# Side-chain swaps in a nanobody against thioredoxin

The target was thioredoxin from Eubacterium: MAVVKVDKTNFDEVVLNNDKPVIVDFWASWCGPCKMLSPVMEEVAAENDTFVVASLNVDDSMDIAQEYAVTNIPCLVVFKDGAEVNRSIGVISKEEVVALV

The starting nanobody, numbered sequentially like the target: QVQLVETGGGSVQAGDSLTLSCAASERINSLDVIGWYRQVPGKEREPVAALPVATGSTNYADSVEGRFTISRDNAKNTMYLRMSSLKPEDTAVYYCAAAKLRGPSYYTLYWGQGTQVTVSS

Here is the predicted structure of the unmutated complex.
């Protein structure tokens, strides 16, 4: 599958109301470490169909980032049944990303 | 832990100028990016101005370019937003912001509490 871009217009549908687990990558365009993680997340999405990989640009959706207390980027937050169940801060490996879910 | 405190907000008339200040609890040169965001009532917080500390290459939102200037005074540990030719649509809560790179892998984000700017027509 491909990484799904999310913002305030689709976050509820894609992330909160999804029957599958969803991992959300909180990032910003000026964030070098975020850009290092992005290709890892693209690979995870392409290789897995049991969960959804989403991305959220904090500069476009700061209120959502604040609601989930994202104070470090990149931040991966895992949602199941509309609730946060896990999170990770910083660049991690593909294997570590899959293990979060 | 970096604390940021904004001052200088208030009510002004369209066409006026206003300068916001943001005092930092540590040296500006220890931060990697400094900037200003604003939140118009009922809308998302949006970037206004950014200053990467190492390069000094300022960036502005299209809606404020040519009217707003971000700057800093390293000796006072203070960043500024000089706002000129203010319009009613600039009415918002303004937040100063900073980011600090932590090792090779992530940024920590810091926010001020916000200061209200109201521009009357």
């Amino acid at each position: 599958m491909a990484v799904v871009k999310v913002d305030k217009t689709n976050f509820d549908e894609v992330v909160l109301n999804n029957d599958k687990p969803v991992i959300v990558d909180f990032w910003a365009s000026w964030c070098g470490p975020c850009k290092m993680l992005s290709p890892v997340m693209e690979e995870v999405a392409a290789e897995n169909d049991t969960f959804v990989v989403a991305s959220l640009n904090v500069d476009d959706s700061m209120d959502i980032a604040q609601e989930y207390a994202v104070t470090n980027i990149p931040c991966l937050v895992v949602f199941k049944d509309g609730a946060e169940v896990n999170r990770s801060i910083g660049v991690i490996s593909k294997e570590e990303v899959v293990a979060l879910v | 832990q970096v604390q940021l405190v904004e001052t200088g907000g208030g009510s002004v008339q369209a066409g006026d100028s206003l300068t916001l200040s943001c005092a930092a609890s540590e040296r500006i040169n220890s931060l990697d990016v400094i900037g200003w965001y604003r939140q118009v009532p009922g809308k998302e917080r949006e970037p206004v101005a950014a200053l990467p500390v190492a390069t000094g290459s300022t960036n502005y939102a299209d809606s404020v370019e040519g009217r707003f200037t971000i700057s800093r005074d390293n000796a006072k540990n203070t960043m500024y937003l000089r706002m000129s030719s203010l319009k009613p649509e600039d009415t918002a809560v303004y937040y100063c912001a900073a980011a600090k790179l932590r090792g090779p892998s992530y940024y920590t984000l810091y926010w001020g509490q916000g200061t209200q700017v109201t521009v009357s027509s």

All structures and binding effects here are computed estimates that only experiments could confirm.

## L101E/Y106E

In the nanobody's CDR3 loop, L101 rested against target P33, and Y106 against target N72, I89 and G90. Replacing both with glutamate was predicted to weaken binding greatly. The variant could not be placed reliably on the target, perhaps because charges were costly on this largely nonpolar surface.

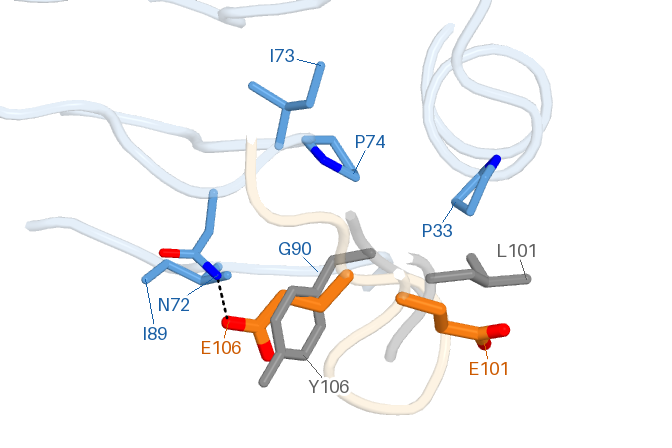
L101E/Y106E near target P33, N72 and I89, with old side chains gray, new ones orange and target residues blue. Each close-up shows one of several predicted models, with close polar atoms joined by dashes; the description keeps to bonds found in a majority of the models.

## L101I/Y107S

Alongside the L101 contact with target P33, CDR3 residue Y107 covered target W30, C31 and P33 and made a backbone hydrogen bond with I73. The doubly swapped form performed worse in the model than the parent sequence. I101 made no lasting contact, and S107 kept only the backbone bond. Framework hydrogen bonds to target D63 and Q66 also disappeared. Reduced nonpolar contact was a likely cause.

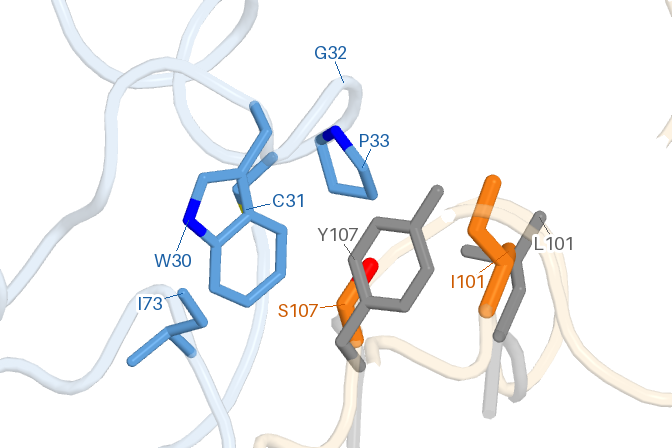
L101I/Y107S beside target W30, C31, P33 and I73.

## P104A/S105T

In CDR3, P104 only grazed target P33 and M36, while S105 formed a backbone hydrogen bond with target V91. This variant's predicted affinity was higher, and it became the parent sequence. Both new residues made the same contacts as the old, leaving the gain unexplained and neither swap individually responsible.

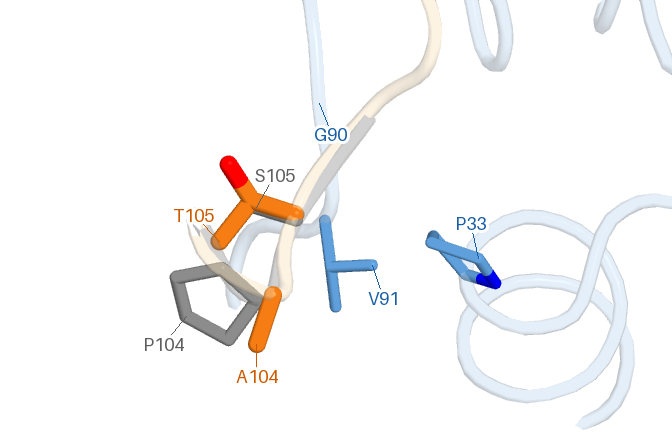
P104A/S105T near target P33, G90 and V91.

## T108V

CDR3 residue T108 hydrogen-bonded to N72 in a target loop. Swapping it for valine weakened predicted binding. V108 merely brushed target T71 and N72. Valine has nearly threonine's shape but a methyl in place of the hydroxyl, so the lost hydrogen bond probably mattered.

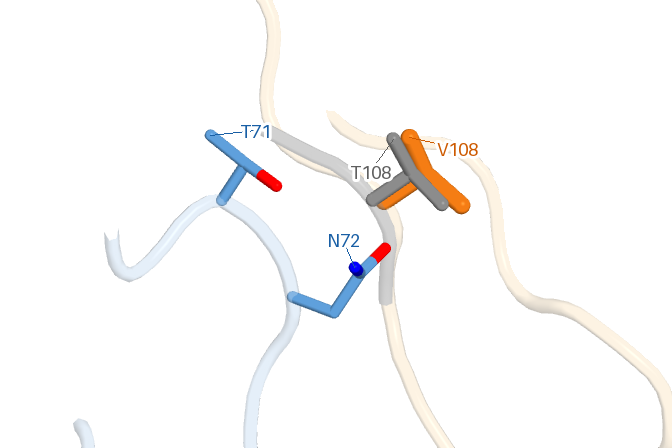
T108V beside target T71 and N72.

## T105P/T108S

The nanobody's T105 bonded to the backbone of target V91, and T108 to target N72. With both swapped, the design fared far worse in the model. S108 kept its hydrogen bond, but P105 lost the backbone link and leaned on target P33, which the nanobody's L101 no longer touched. Proline lacks an amide hydrogen and restricts the backbone, making it the likelier culprit.

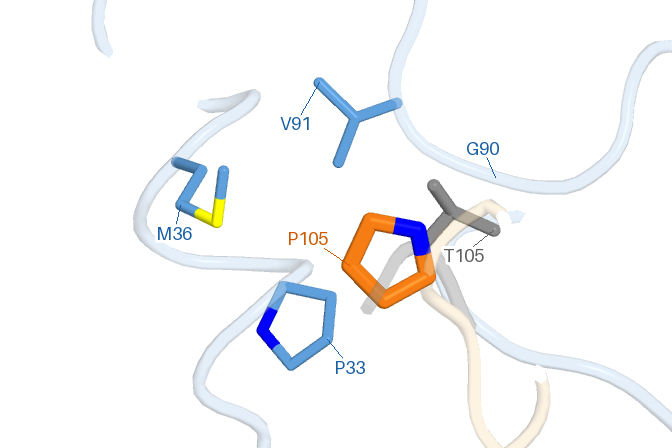
T105P near target P33, M36, G90 and V91.

## T108Y

Tyrosine replaced T108, the nanobody's hydrogen-bond partner for target N72. Computed affinity was far below that of the parent sequence, and no dependable binding arrangement emerged. Tyrosine also has a hydroxyl, but it sits beyond a large ring that probably could not fit here.

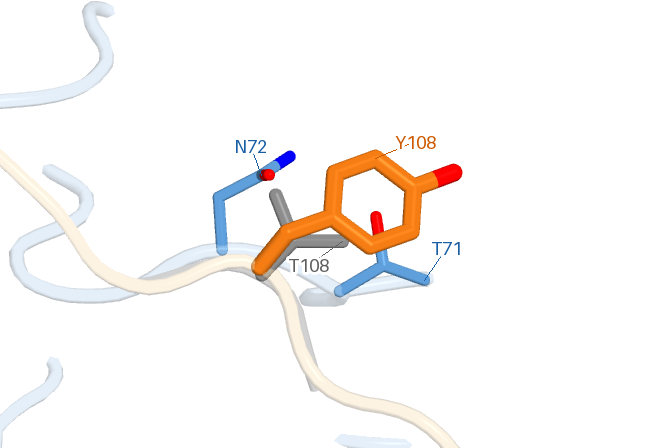
T108Y beside target T71 and N72.

## V33I/T108S

The nanobody's V33, in CDR1, had no consistent contact with the target, while T108 bonded to target N72. Together these swaps strengthened predicted binding, and both were carried forward. I33 reached target W30, and S108 preserved the hydrogen bond. Isoleucine's extra carbon plausibly closed a gap to the tryptophan, although the serine may also have contributed.

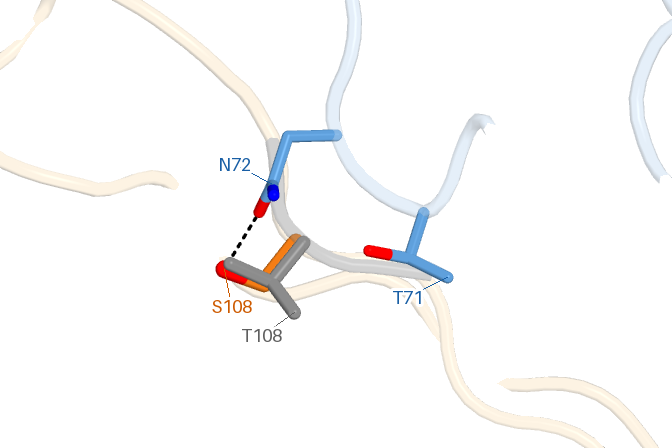
T108S beside target T71 and N72.

## S108T/L109N

S108 bonded to target N72. Its CDR3 neighbor L109 nestled against target W30, T71 and I73, with a backbone hydrogen bond to T71. The modelled variant performed much worse than the parent sequence. Both hydrogen bonds survived, but of the three side-chain contacts N109 kept only W30. Since threonine had served at 108 before, a polar amide in leucine's hydrophobic niche was the stronger suspect.

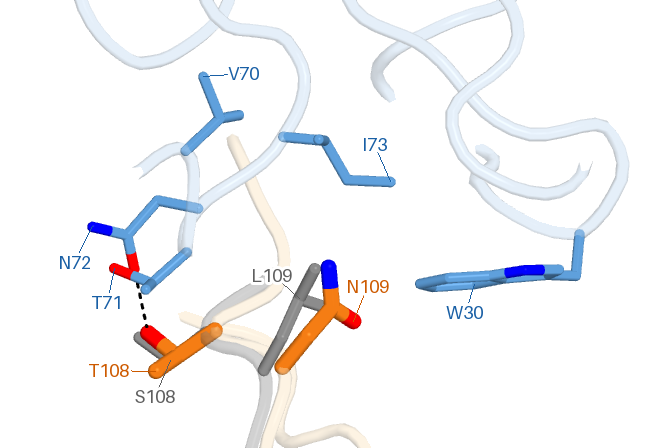
S108T/L109N among target W30, T71, N72 and I73.

## A99M/S108L

In CDR3, A99 touched target W30 and S108 bonded to target N72. Expected affinity was far lower with these swaps, and the model found no convincing complex. Leucine removed the hydroxyl at 108, and either larger side chain could have crowded the interface.

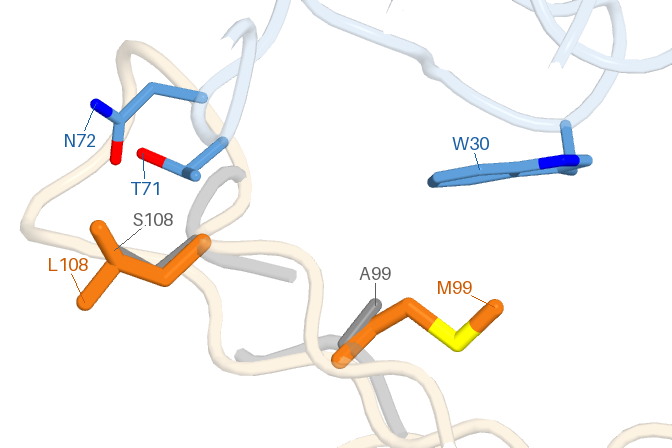
A99M/S108L near target W30, T71 and N72.

## L101Y/S108N

These swaps altered the nanobody's L101, against target P33, and S108, bonded to target N72. They sharply weakened predicted binding, leaving the nanobody's placement uncertain. Asparagine can form hydrogen bonds, but its reach and geometry differ from serine's. That mismatch or the bulkier ring at 101 could have been responsible.

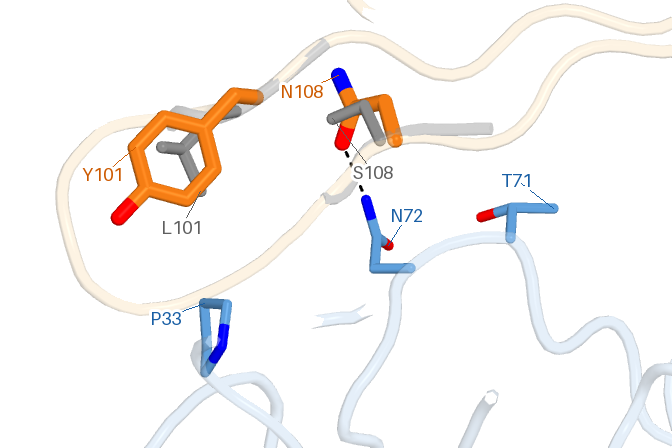
L101Y/S108N near target P33, T71 and N72.

## Y106F/L109Y

The nanobody's Y106 lay across target N72, I89 and G90, and L109 met target W30, T71 and I73. This form did far worse than the parent sequence in the prediction. F106 retained all of tyrosine's contacts, whereas Y109 lost target I73. Framework residues E44 and P47 also lost contacts with target D63 and D59, respectively. A ring too large for position 109 may have shifted the nanobody.

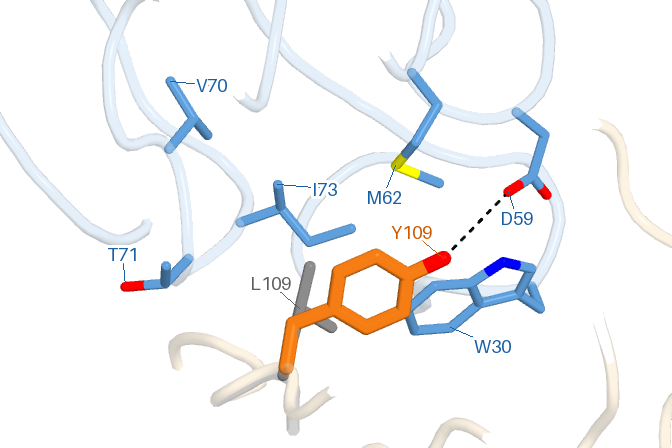
L109Y among target W30, M62, T71 and I73.

## Y107E/L109Y

Y107 and L109 both touched target W30 and bonded to the target backbone, at I73 and T71 respectively. The variant's computed affinity was much lower. E107 kept tyrosine's contacts, but placed a charge against nonpolar target W30, C31 and P33. Y109 lost its side-chain contact with target T71, and several framework contacts vanished. Either swap could have hurt: touching the same residues does not guarantee suitable chemistry.

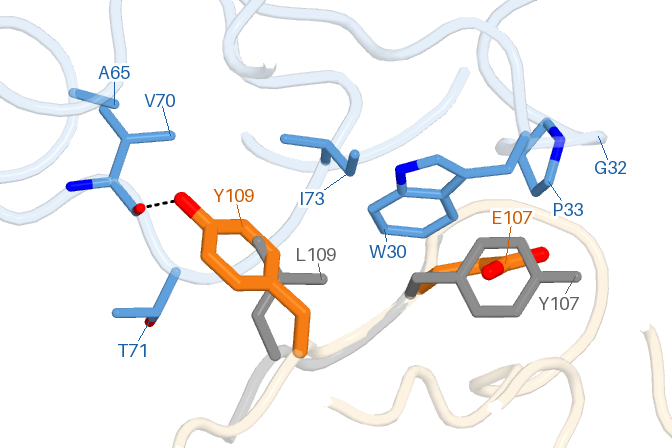
Y107E/L109Y near target W30, P33, T71 and I73.

## I33T

The nanobody's I33 leaned against target W30. Changing it to threonine greatly weakened predicted binding. Like the original valine, T33 made no sustained contact. It was probably too short and too polar to engage the tryptophan ring.

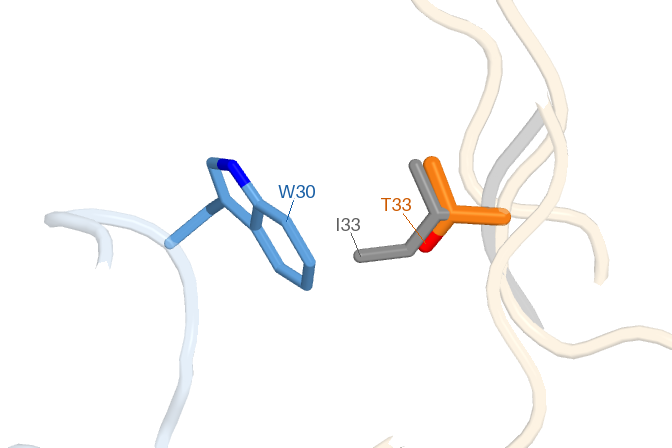
I33T beside target W30.

## Y106N

The ring of nanobody Y106 spanned target N72, I89 and G90. The asparagine form performed worse in the model than the parent sequence. N106 gained a hydrogen bond to target N72 and still touched I89, but lost G90. The new bond apparently could not replace the ring's broad coverage.

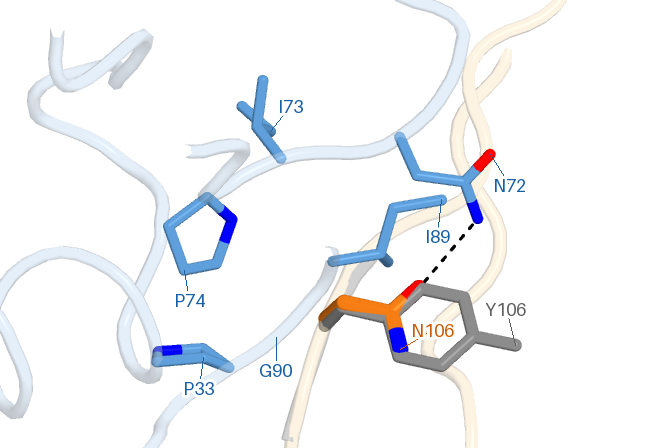
Y106N near target N72, I89 and G90.

## A104L

The nanobody's A104 made only glancing contact with P33 and M36, in a target helix. With leucine there, predicted affinity was about the same, and the parent sequence was kept. L104 touched those residues just as lightly, suggesting that its added bulk stayed mostly outside the interface.

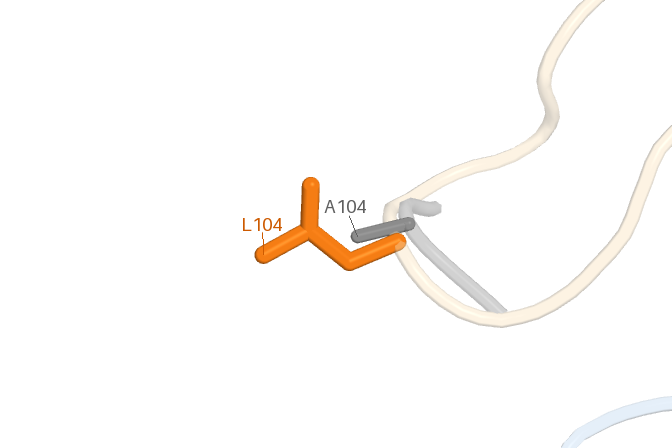
A104L, with no target residue near enough to be drawn.

## L101Y/L109W

Aromatic residues replaced two CDR3 leucines: L101, against target P33, and L109, against target W30, T71 and I73. Modelled binding weakened drastically, and no trustworthy complex was obtained. Oversized rings were a plausible cause, in line with earlier variants, although neither position had been changed alone.

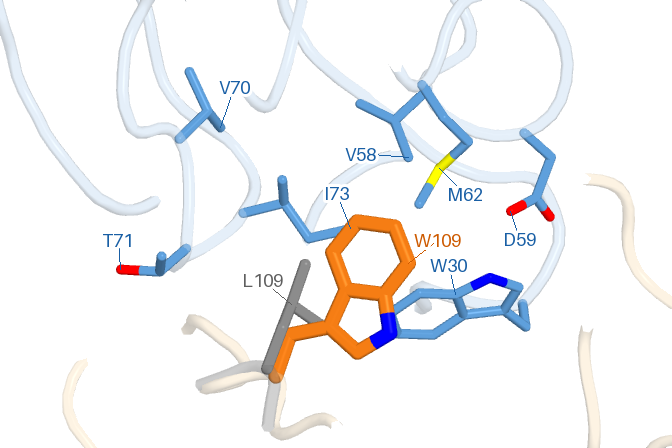
L109W among target W30, M62, T71 and I73.

## I33F/A104F

The nanobody's I33 contacted target W30, while A104 skimmed target P33 and M36. The double phenylalanine form fared far worse in the prediction. F33 still met target W30, and F104 grazed only P33, so the contacts hardly explained the drop. Position 104 had tolerated leucine, hinting at a poor fit at 33 without establishing it.

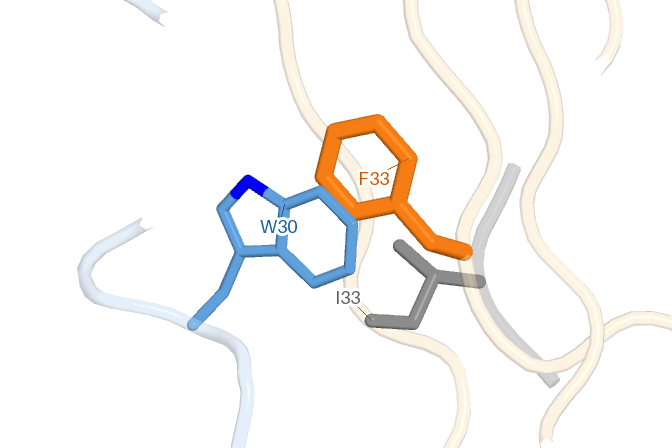
I33F beside target W30.

## Y107L

The nanobody's Y107 covered target W30, C31 and P33 and bonded to the backbone of I73. The leucine variant's predicted affinity was higher, and it became the parent sequence. L107 kept all of these except P33, while the nanobody's A99 lost touch with target W30. Lost contacts do not explain a gain, but a compact hydrophobic side chain may have fitted more comfortably.

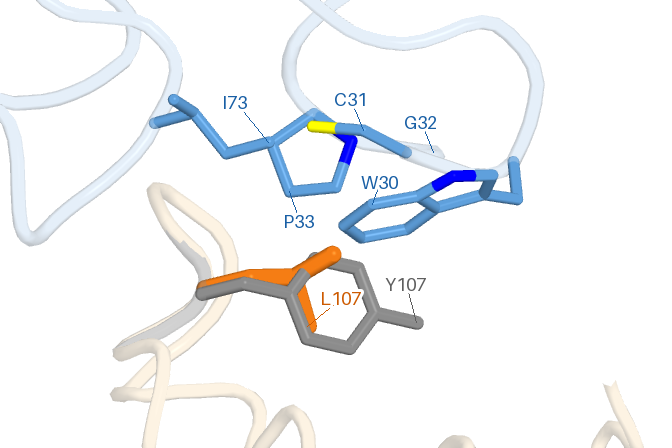
Y107L against target W30, C31, P33 and I73.

## L107N

The nanobody's L107 sat against target W30 and C31, its backbone bonded to I73. Asparagine in its place greatly weakened predicted binding. N107 kept the backbone bond and W30 but lost C31, and framework E44 lost several contacts, although A99 regained target W30. Because the two side chains are similar in size, polarity was the likely problem.

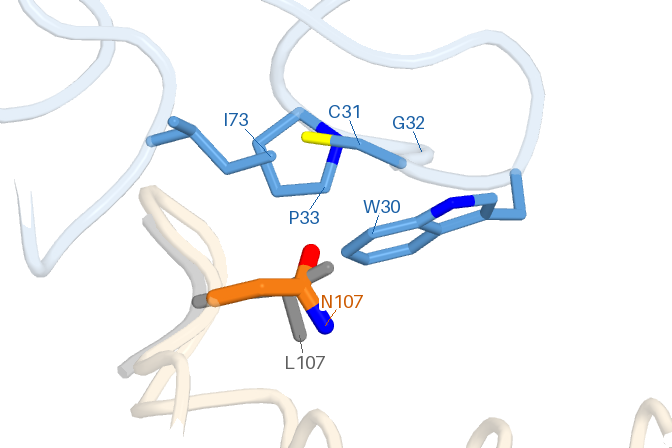
L107N beside target W30, C31 and I73.

## The resulting design

The best design carried V33I/P104A/S105T/Y107L/T108S and was predicted to bind far better than the starting nanobody: QVQLVETGGGSVQAGDSLTLSCAASERINSLDIIGWYRQVPGKEREPVAALPVATGSTNYADSVEGRFTISRDNAKNTMYLRMSSLKPEDTAVYYCAAAKLRGATYLSLYWGQGTQVTVSS

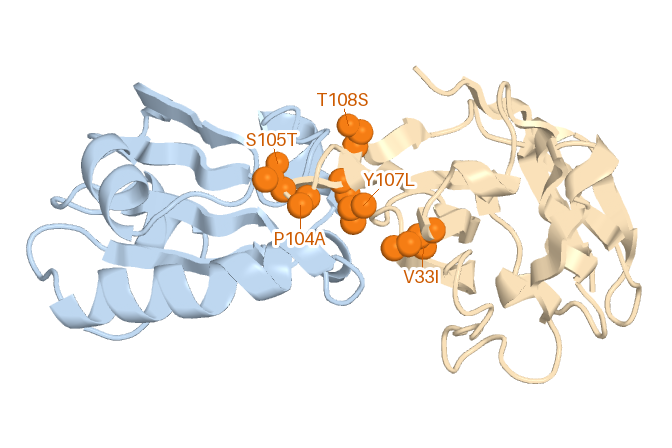
The final complex, with the target pale blue, the nanobody pale orange and the side chains changed from the start as orange spheres.

## What this target wants from a binder

The predictions favored medium-sized aliphatic side chains around target W30: isoleucine at nanobody position 33 and leucine at 107 and 109. They also favored a small hydroxyl-bearing residue at 108 to bond with target N72, and a ring at 106 across target N72, I89 and G90. Leucine at 101 covered target P33, though it was only ever swapped in combination. Position 104 accepted either alanine or leucine.

Backbone hydrogen bonds from nanobody residues 105, 107 and 109 to target V91, I73 and T71 anchored CDR3. Framework residues Y37, E44, R45, P47 and W111 formed another patch around target D59, M62 and D63, including a salt bridge from E44 to target K8, but none was varied.

The predictions argued against polar side chains at nanobody positions 33, 106 and 107, and against valine or tyrosine at 108. Paired swaps suggested, less firmly, avoiding charges on the nonpolar surface, proline at 105, asparagine at 109 and aromatic rings at 33, 101 or 109.